Biochemist: What is the target?

Structural biologist: A DUF820-containing protein from Candidatus Moduliflexus flocculans, possibly just one domain of it. The site is a helical stretch with neighbouring strands and loops.

Biochemist: The target sequence is: MSPSKLHSYLQSALDAVFRQFPQFSVFANLTITIADADYIPDVCVYPKFAINFFEPDEIRMTELPQMVVEIVSPTQTIQEVLDKFPIYFQAGIQSCWLVVPQTKTVSVYIAPTQAQVVSMTGEVVDPVLNIRVPLDQIFA

The starting antibody Fv, numbered sequentially along each chain, is: VH: QVQLVQSGAEVKKPGSSVKVSCKASGGDFKYAGLGWVRQAPGQGLEWMGVIYLILKKEDYPQRFQGRVTITADESTATAYMELRSLRSDDTAVYYCARSGLEVRSRGALAYWGQGTLVTVSS VL: DIQMTQSPSSLSASVGDRVTITCRASDMISNHVNWYQHKPGEAPKLLIYSAKYLETGVPSRFSGSGSGTDFTLTINNLQPEDFATYYCQQNYKSRWSFGGGTKVEIK

Predicted starting complex, target first:
């Protein structure tokens, strides 16, 4: 991955936001495996679990996150990112956030064909994670 | 509205095969897994397998491995279940079923077909 | 594969009764249990998903509870339309399975 300035800034901001919620374990750039293919969502959010630093490290997660975030980079189309969401949902991931830096928007998908878009001064509401995040904490 | 309409009842001889169809309406066929469940007379519900079109993945209980094949045709929004080497104890009502797209639990079967009676007798 | 042991296999009850049906998984499945109602001549109907959430259109006299391996369906104030067979189903991973069913009959 070759993150741009805006992509890198937003990934860092989103990691910080999700880590404020003690009920979650949050990962940046984690490799997950779905149907023998690898995916690297920008952020993966799991229900909280303990990290054991004395166990062998996992290069690929077969346990899937509850939620993922994808941030659109300058080198990809929005459609290329969105094409991953049906795969994520069919594999059991329960919500997906599409973050578009140039429009300062977050779209929360809880099904492949349904999204709630938030822009400007609103809050991002995720009914699966049961959280609310002011948009200005993401685009500060 | 999601609707699942199955093919009609069939009478088969032991040793033959049967292929039951399930046509989905409502416009979101490929996004949900489509499963098959049967009930023999006097018996409970028995899961037979599922197909996930986007993942290109099928899953079957060990009991049916090698005897059942589930396929789908995306262009006609139709799933099929083929059961081979029929025996008299395969006489049952066969249902297709699927989940909704936005529910927390995948595999909670919210939508069911009307059922297809398959009778296996000599 | 995960086995779902459902009890009782049948029960007799009167209108107005409170009935309780249990389901035990052979392995930890968190909250990945669904409950169905099945009447002769009809397709099964989803009542409860993820152990405790009511499906749309299901009366509030139905409730579900449990996590891990032990799960319960409760019907309060039993109505004439509730005489049916009830099934639990686990959907934890692949190779889903149903419990053996509980037939609720009029006393």
């Amino acid at each position: 991955m070759s993150p741009s300035k805006l992509h890198s800034y937003l990934q860092s901001a989103l990691d910080a936001v999700f880590r404020q919620f003690p009920q979650f374990s949050v990962f940046a750039n984690l490799t997950i495996t779905i149907a023998d293919a690898d995916y690297i969502p920008d952020v993966c959010v799991y229900p909280k679990f303990a990290i054991n630093f004395f166990e062998p490290d996992e290069i690929r997660m077969t346990e899937l996150p509850q939620m993922v975030v994808e941030i659109v980079s300058p080198t990809q189309t929005i459609q290329e990112v969105l094409d991953k969401f049906p795969i994520y949902f069919q594999a059991g991931i329960q919500s997906c956030w599409l973050v578009v830096p140039q429009t300062k928007t977050v779209s929360v998908y809880i099904a492949p064909t349904q999204a709630q878009v938030v822009s400007m001064t609103g809050e991002v509401v995720d009914p699966v994670l049961n959280i609310r995040v002011p948009l200005d904490q993401i685009f500060a | 509205q999601v609707q699942l309409v199955q093919s009609g009842a069939e009478v088969k001889k032991p040793g033959s095969s049967v292929k039951v169809s399930c046509k989905a309406s409502g416009g979101d066929f490929k996004y949900a897994g489509l499963g098959w469940v049967r009930q023999a007379p006097g018996q409970g519900l028995e899961w037979m397998g599922v197909i996930y079109l986007i993942l290109k993945k099928e899953d079957y209980p060990q009991r049916f491995q090698g005897r059942v094949t589930i396929t789908a045709d995306e262009s006609t929004a139709t799933a099929y279940m083929e059961l081979r080497s029929l025996r008299s104890d395969d006489t049952a009502v066969y249902y297709c079923a699927r989940s909704g797209l936005e529910v927390r639990s995948r595999g909670a079967l919210a939508y069911w077909g009307q059922g297809t009676l398959v009778t296996v007798s000599s | 594969d995960i086995q779902m042991t459902q009890s009782p296999s049948s029960l007799s009850a009167s209108v107005g009764d409170r009935v309780t049906i249990t389901c035990r998984a052979s392995d930890m499945i968190s909250n990945h249990v669904n409950w169905y109602q099945h009447k002769p001549g009809e397709a099964p109907k989803l009542l409860i998903y993820s152990a405790k959430y009511l499906e749309t259109g299901v009366p509030s006299r139905f409730s579900g509870s449990g996590s891990g391996t032990d799960f319960t369906l409760t019907i309060n104030n039993l109505q004439p339309e509730d005489f049916a067979t009830y099934y639990c189903q686990q959907n934890y991973k692949s190779r889903w399975s149903f419990g053996g069913g509980t037939k609720v009959e009029i006393k």

Structural biologist: Every structure and binding outcome here is computed, not measured.

Biochemist: Which way does binding move with heavy G33→P?

Structural biologist: Upward, in the prediction, so this becomes the baseline. Both residues only graze target Q90, so contacts don't explain the gain. Proline may stiffen CDR-H1 in a useful shape.

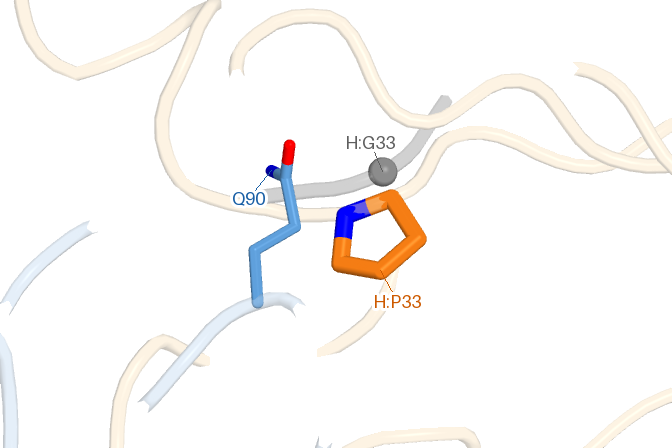
Heavy G33→P beside target Q90, with the old side chain gray, the new orange and target residues blue. Dashes in these pictures mark polar contacts in a single prediction; a bond that most other predictions lack is treated as absent in the text.

Biochemist: Is heavy Y52→I + heavy K57→R + light Y92→D favourable?

Structural biologist: No, it is predicted to be strongly unfavourable, with no reliable pose. In the baseline, heavy Y52 in CDR-H2 packs against target Q90, heavy K57 has no stable contact, and light Y92 brushes target E63. Losing the heavy-chain ring could hurt, as could putting aspartate near glutamate, but neither is isolated.

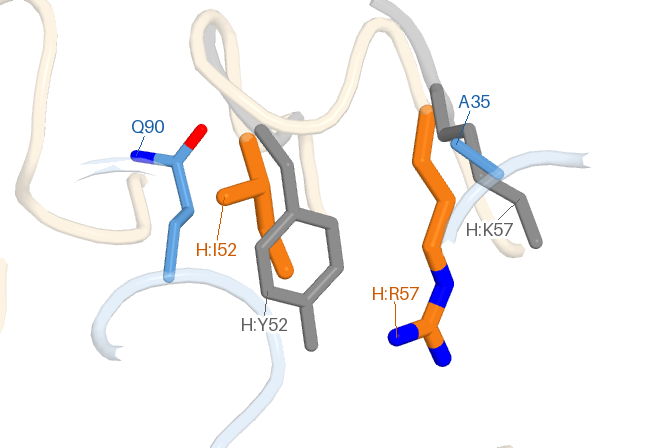
Heavy Y52→I + K57→R, overlaid on the baseline pose, near target A35 and Q90.

Biochemist: Your call on light N31→Y: keep, cut or indifferent?

Structural biologist: Indifferent; predicted binding is about level, so the baseline stands. This CDR-L1 asparagine has no lasting contact. Tyrosine reaches far enough to hydrogen-bond to target Q94, and heavy V103 gains packing on target G92, without a net benefit.

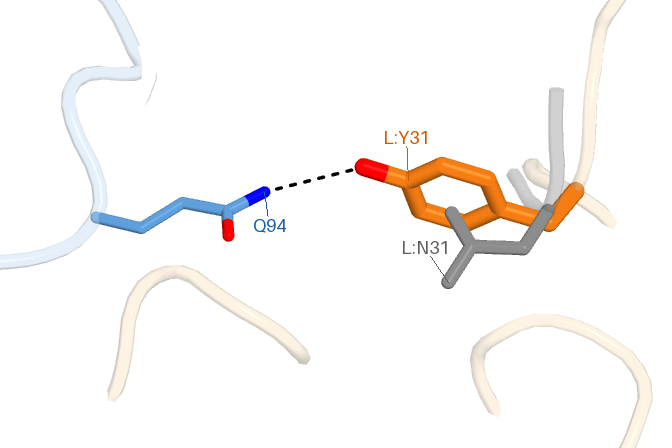
Light N31→Y with target Q94.

Biochemist: Any binding penalty from heavy Y52→I + heavy L55→I + light H32→F?

Structural biologist: Yes, a large predicted one, and the pose becomes uncertain. Heavy L55 normally lies against target I87, Q90 and A91, its backbone hydrogen-bonding to Q90. Isoleucine branches closer to the backbone and may fit poorly, but the heavy Y52 ring goes too. Light H32 has no settled contact to lose.

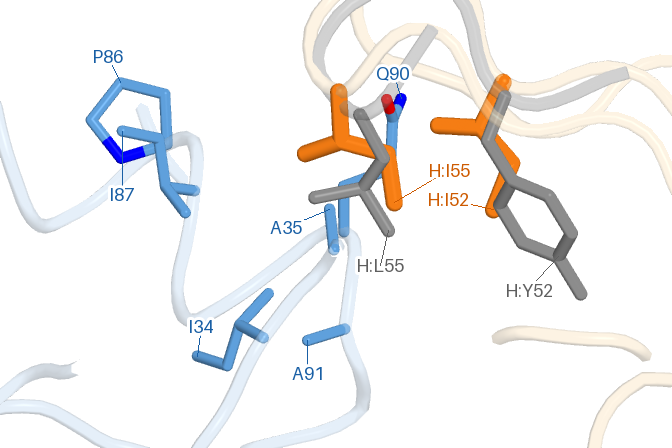
Heavy Y52→I + L55→I, overlaid on the baseline pose, near target I34, A35, P86, I87, Q90 and A91.

Biochemist: What does heavy Y52→G do to the strength of the complex?

Structural biologist: It weakens it greatly in the model, leaving no dependable pose. This single mutation removes the ring resting on target Q90 and frees the backbone, which suggests tyrosine supplies packing, loop support or both.

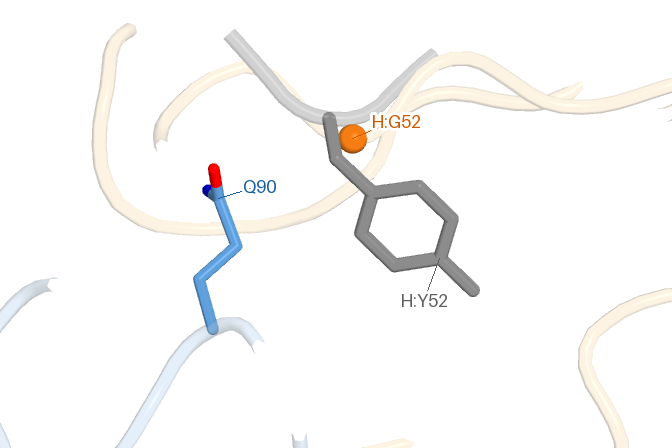
Heavy Y52→G, overlaid on the baseline pose, beside target Q90.

Biochemist: Where does binding go with heavy Y52→W + heavy I54→N + light Y92→I?

Structural biologist: Far downward, by prediction, with no trustworthy pose. Heavy I54 packs against target P86, I87 and Q90, a largely nonpolar patch that probably suits asparagine poorly. Tryptophan may be too bulky beside target Q90, and light Y92's slight touch on target E63 is also at stake. The causes can't be separated.

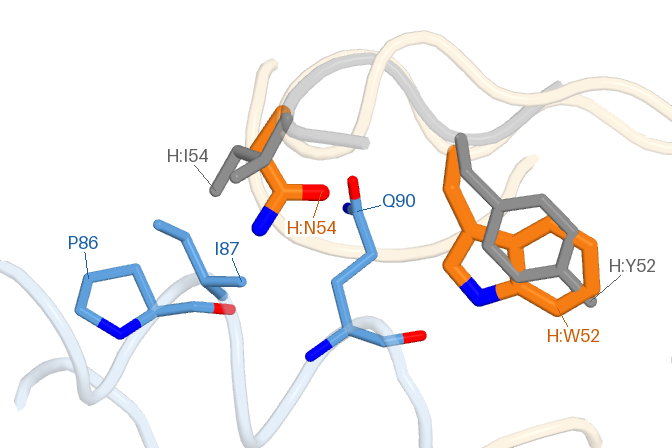
Heavy Y52→W + I54→N, overlaid on the baseline pose, near target P86, I87 and Q90.

Biochemist: Is heavy I54→P a favourable change?

Structural biologist: No, the prediction is much worse, and no clear pose emerges. Besides packing, the isoleucine hydrogen-bonds to target Q90 through its backbone. Proline offers less reach, lacks an amide hydrogen and may bend the loop away.

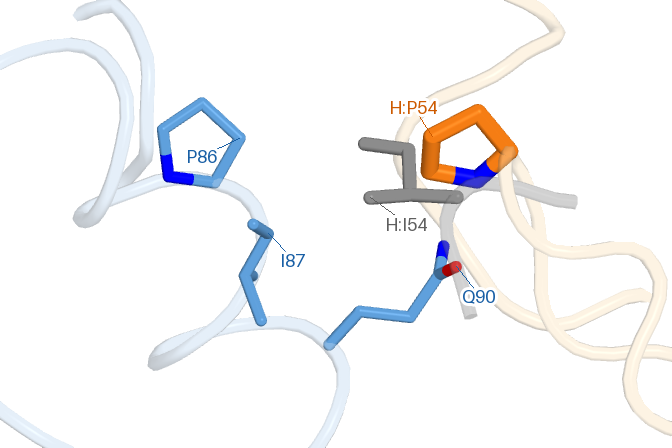
Heavy I54→P, overlaid on the baseline pose, near target P86, I87 and Q90.

Biochemist: Keep, cut or indifferent on heavy I54→K?

Structural biologist: Cut; predicted binding falls steeply, without a convincing pose. Lysine keeps the amide hydrogen but brings charge toward target P86 and I87. Together with proline, it suggests the position needs both nonpolar character and the right shape.

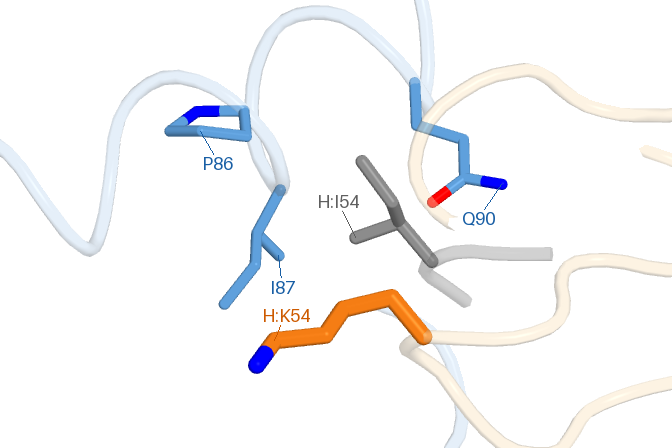
Heavy I54→K with target P86, I87 and Q90.

Biochemist: Does light S94→L carry a penalty?

Structural biologist: None; it's a predicted bonus and joins the baseline. The CDR-L3 serine makes no consistent contact, while leucine just reaches target Q90 and A91. Extra nonpolar cover on the helix may help, though the contact is slight.

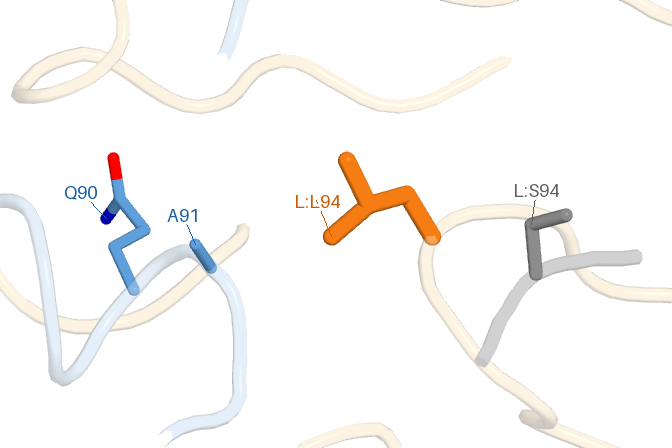
Light S94→L with target Q90 and A91.

Biochemist: How does heavy L55→P + heavy L101→Y + light L94→S affect the complex?

Structural biologist: It is expected to weaken it severely, and the pose is unresolved. Proline could disrupt heavy L55's helix packing and backbone bond to target Q90. Heavy L101, in CDR-H3, only skims target P112 and T113, and serine reverses the previous gain. All three may contribute.

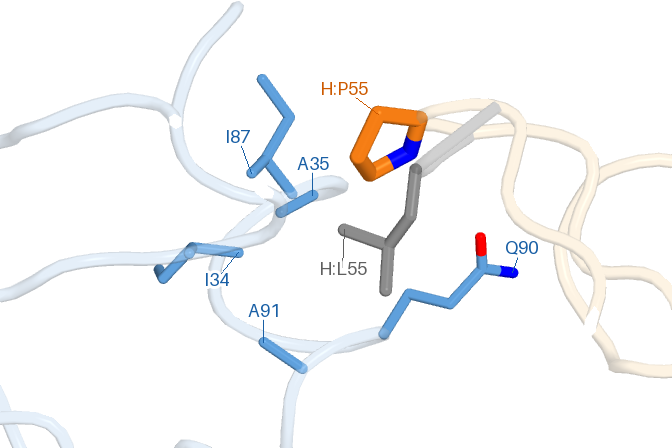
Heavy L55→P, overlaid on the baseline pose, near target I34, A35, I87, Q90 and A91.

Biochemist: Which direction for heavy P33→Y + heavy L55→I + heavy L101→F?

Structural biologist: Sharply downward in the prediction, with no credible pose. Large rings replace residues that lightly touch target Q90 and the P112 loop, perhaps crowding them. Heavy L55's fit against the helix may suffer too, but again it doesn't change alone.

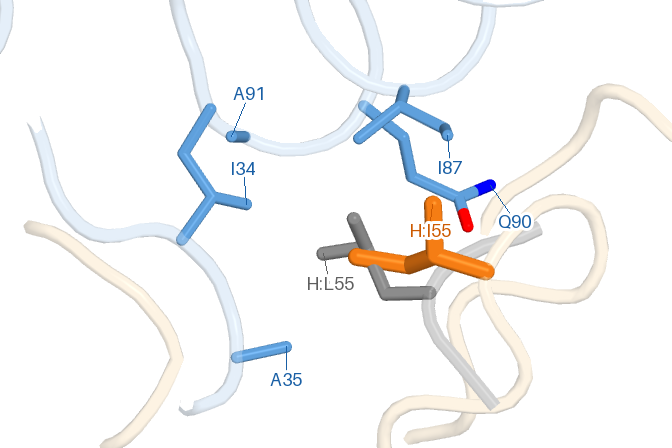
Heavy L55→I, overlaid on the baseline pose, near target I34, A35, I87, Q90 and A91.

Biochemist: Is heavy V103→G + light N31→Y + light Y92→H favourable?

Structural biologist: Yes, it is predicted to be favourable, and all three enter the baseline. Heavy V103 packs on target Q94, whereas glycine forms a backbone-to-backbone hydrogen bond with target I110, perhaps because it lets CDR-H3 approach the strand. Light Y31 now rests on target P47 and Q66. Light H92 turns a glancing contact with target E63 into packing and a hydrogen bond, plausible for histidine beside an acid.

Elsewhere, heavy P33, L55 and R104 gain packing on target Q90, I34 and Q94, respectively. Light K93 loses its salt bridge to target E63, and heavy R106 its bond to the target F89 backbone. Light N31→Y alone was neutral earlier, so the credit goes to the combination.

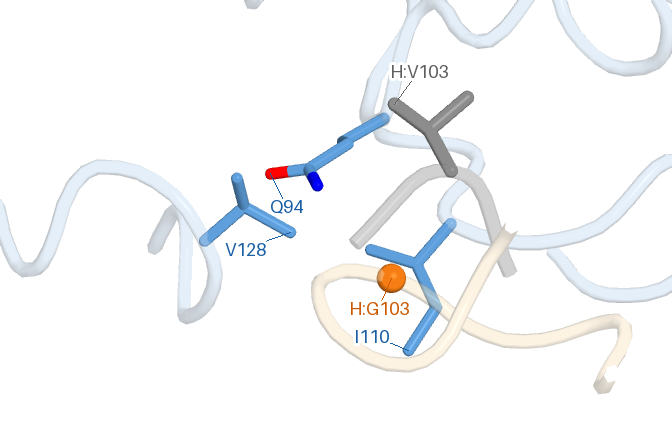
Heavy V103→G, with the old binder overlaid on the new pose, near target Q94, I110 and V128.

Biochemist: Your call on heavy L53→P + heavy L55→F + light L94→F?

Structural biologist: Cut; modelled binding is far worse, and the pose is unreliable. Proline may disturb heavy L53's backbone bond to target Q90. Both phenylalanines replace leucines packed against target A91, where rings may not fit.

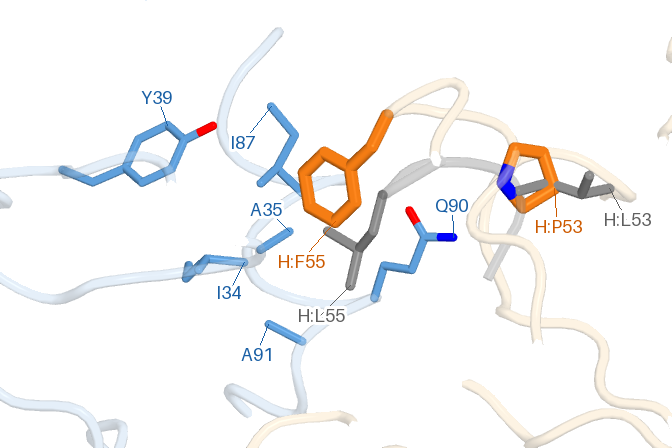
Heavy L53→P + L55→F with target I34, A35, Y39, I87, Q90 and A91.

Biochemist: Any penalty from heavy L53→P + heavy S99→T + light Y31→N?

Structural biologist: Yes, a large one is predicted. Heavy P53 loses the backbone bond to target Q90, and light N31 gives up target P47 and Q66. Heavy R104 also loses its packing on target Q94 and bond to the V128 backbone, while heavy R106 leaves target G92. Heavy T99 hydrogen-bonds to target Q90, where serine had no regular contact, but apparently cannot compensate.

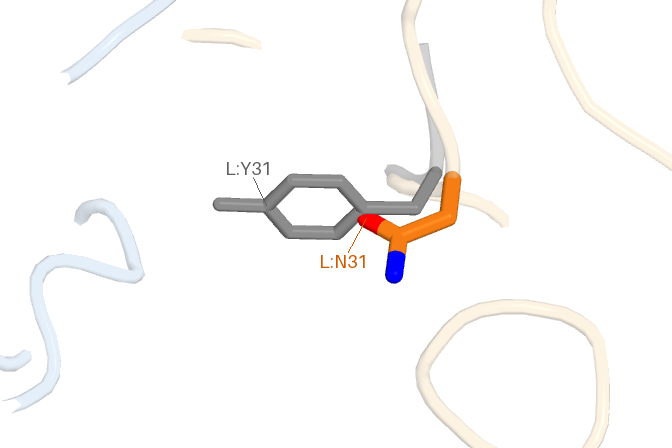
Light Y31→N, with the old binder overlaid on the new pose and no target residue close enough to draw.

Biochemist: Which design is best overall?

Structural biologist: The one carrying heavy G33→P + heavy V103→G + light N31→Y + light Y92→H + light S94→L. It is predicted to bind far better than the start, with a confidently modelled interface: VH: QVQLVQSGAEVKKPGSSVKVSCKASGGDFKYAPLGWVRQAPGQGLEWMGVIYLILKKEDYPQRFQGRVTITADESTATAYMELRSLRSDDTAVYYCARSGLEGRSRGALAYWGQGTLVTVSS VL: DIQMTQSPSSLSASVGDRVTITCRASDMISYHVNWYQHKPGEAPKLLIYSAKYLETGVPSRFSGSGSGTDFTLTINNLQPEDFATYYCQQNHKLRWSFGGGTKVEIK

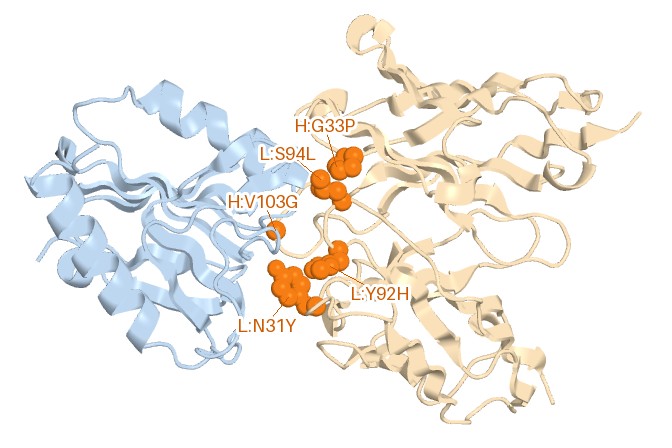
The final complex, with the target pale blue, the binder pale orange and changed side chains as orange spheres.

Biochemist: What does this target want from a binder?

Structural biologist: The predictions favour enclosing target Q90, with backbone hydrogen bonds from heavy K30, Y31, L53, I54 and L55 and packing from heavy P33 and Y52. They favour aliphatic side chains on the surrounding helix: heavy I54, heavy L55 and light L94.

Further out, the preferred combination has heavy G103 against the target I110 backbone, heavy R104 and R106 bonding to target backbone, light Y31 over target P47 and Q66, and polar light H92 and K93 at target T62 and E63.

Avoid glycine at heavy 52 and proline or lysine at heavy 54. Replacing heavy L53 or L55 also looks risky, though that evidence comes only from combined mutations.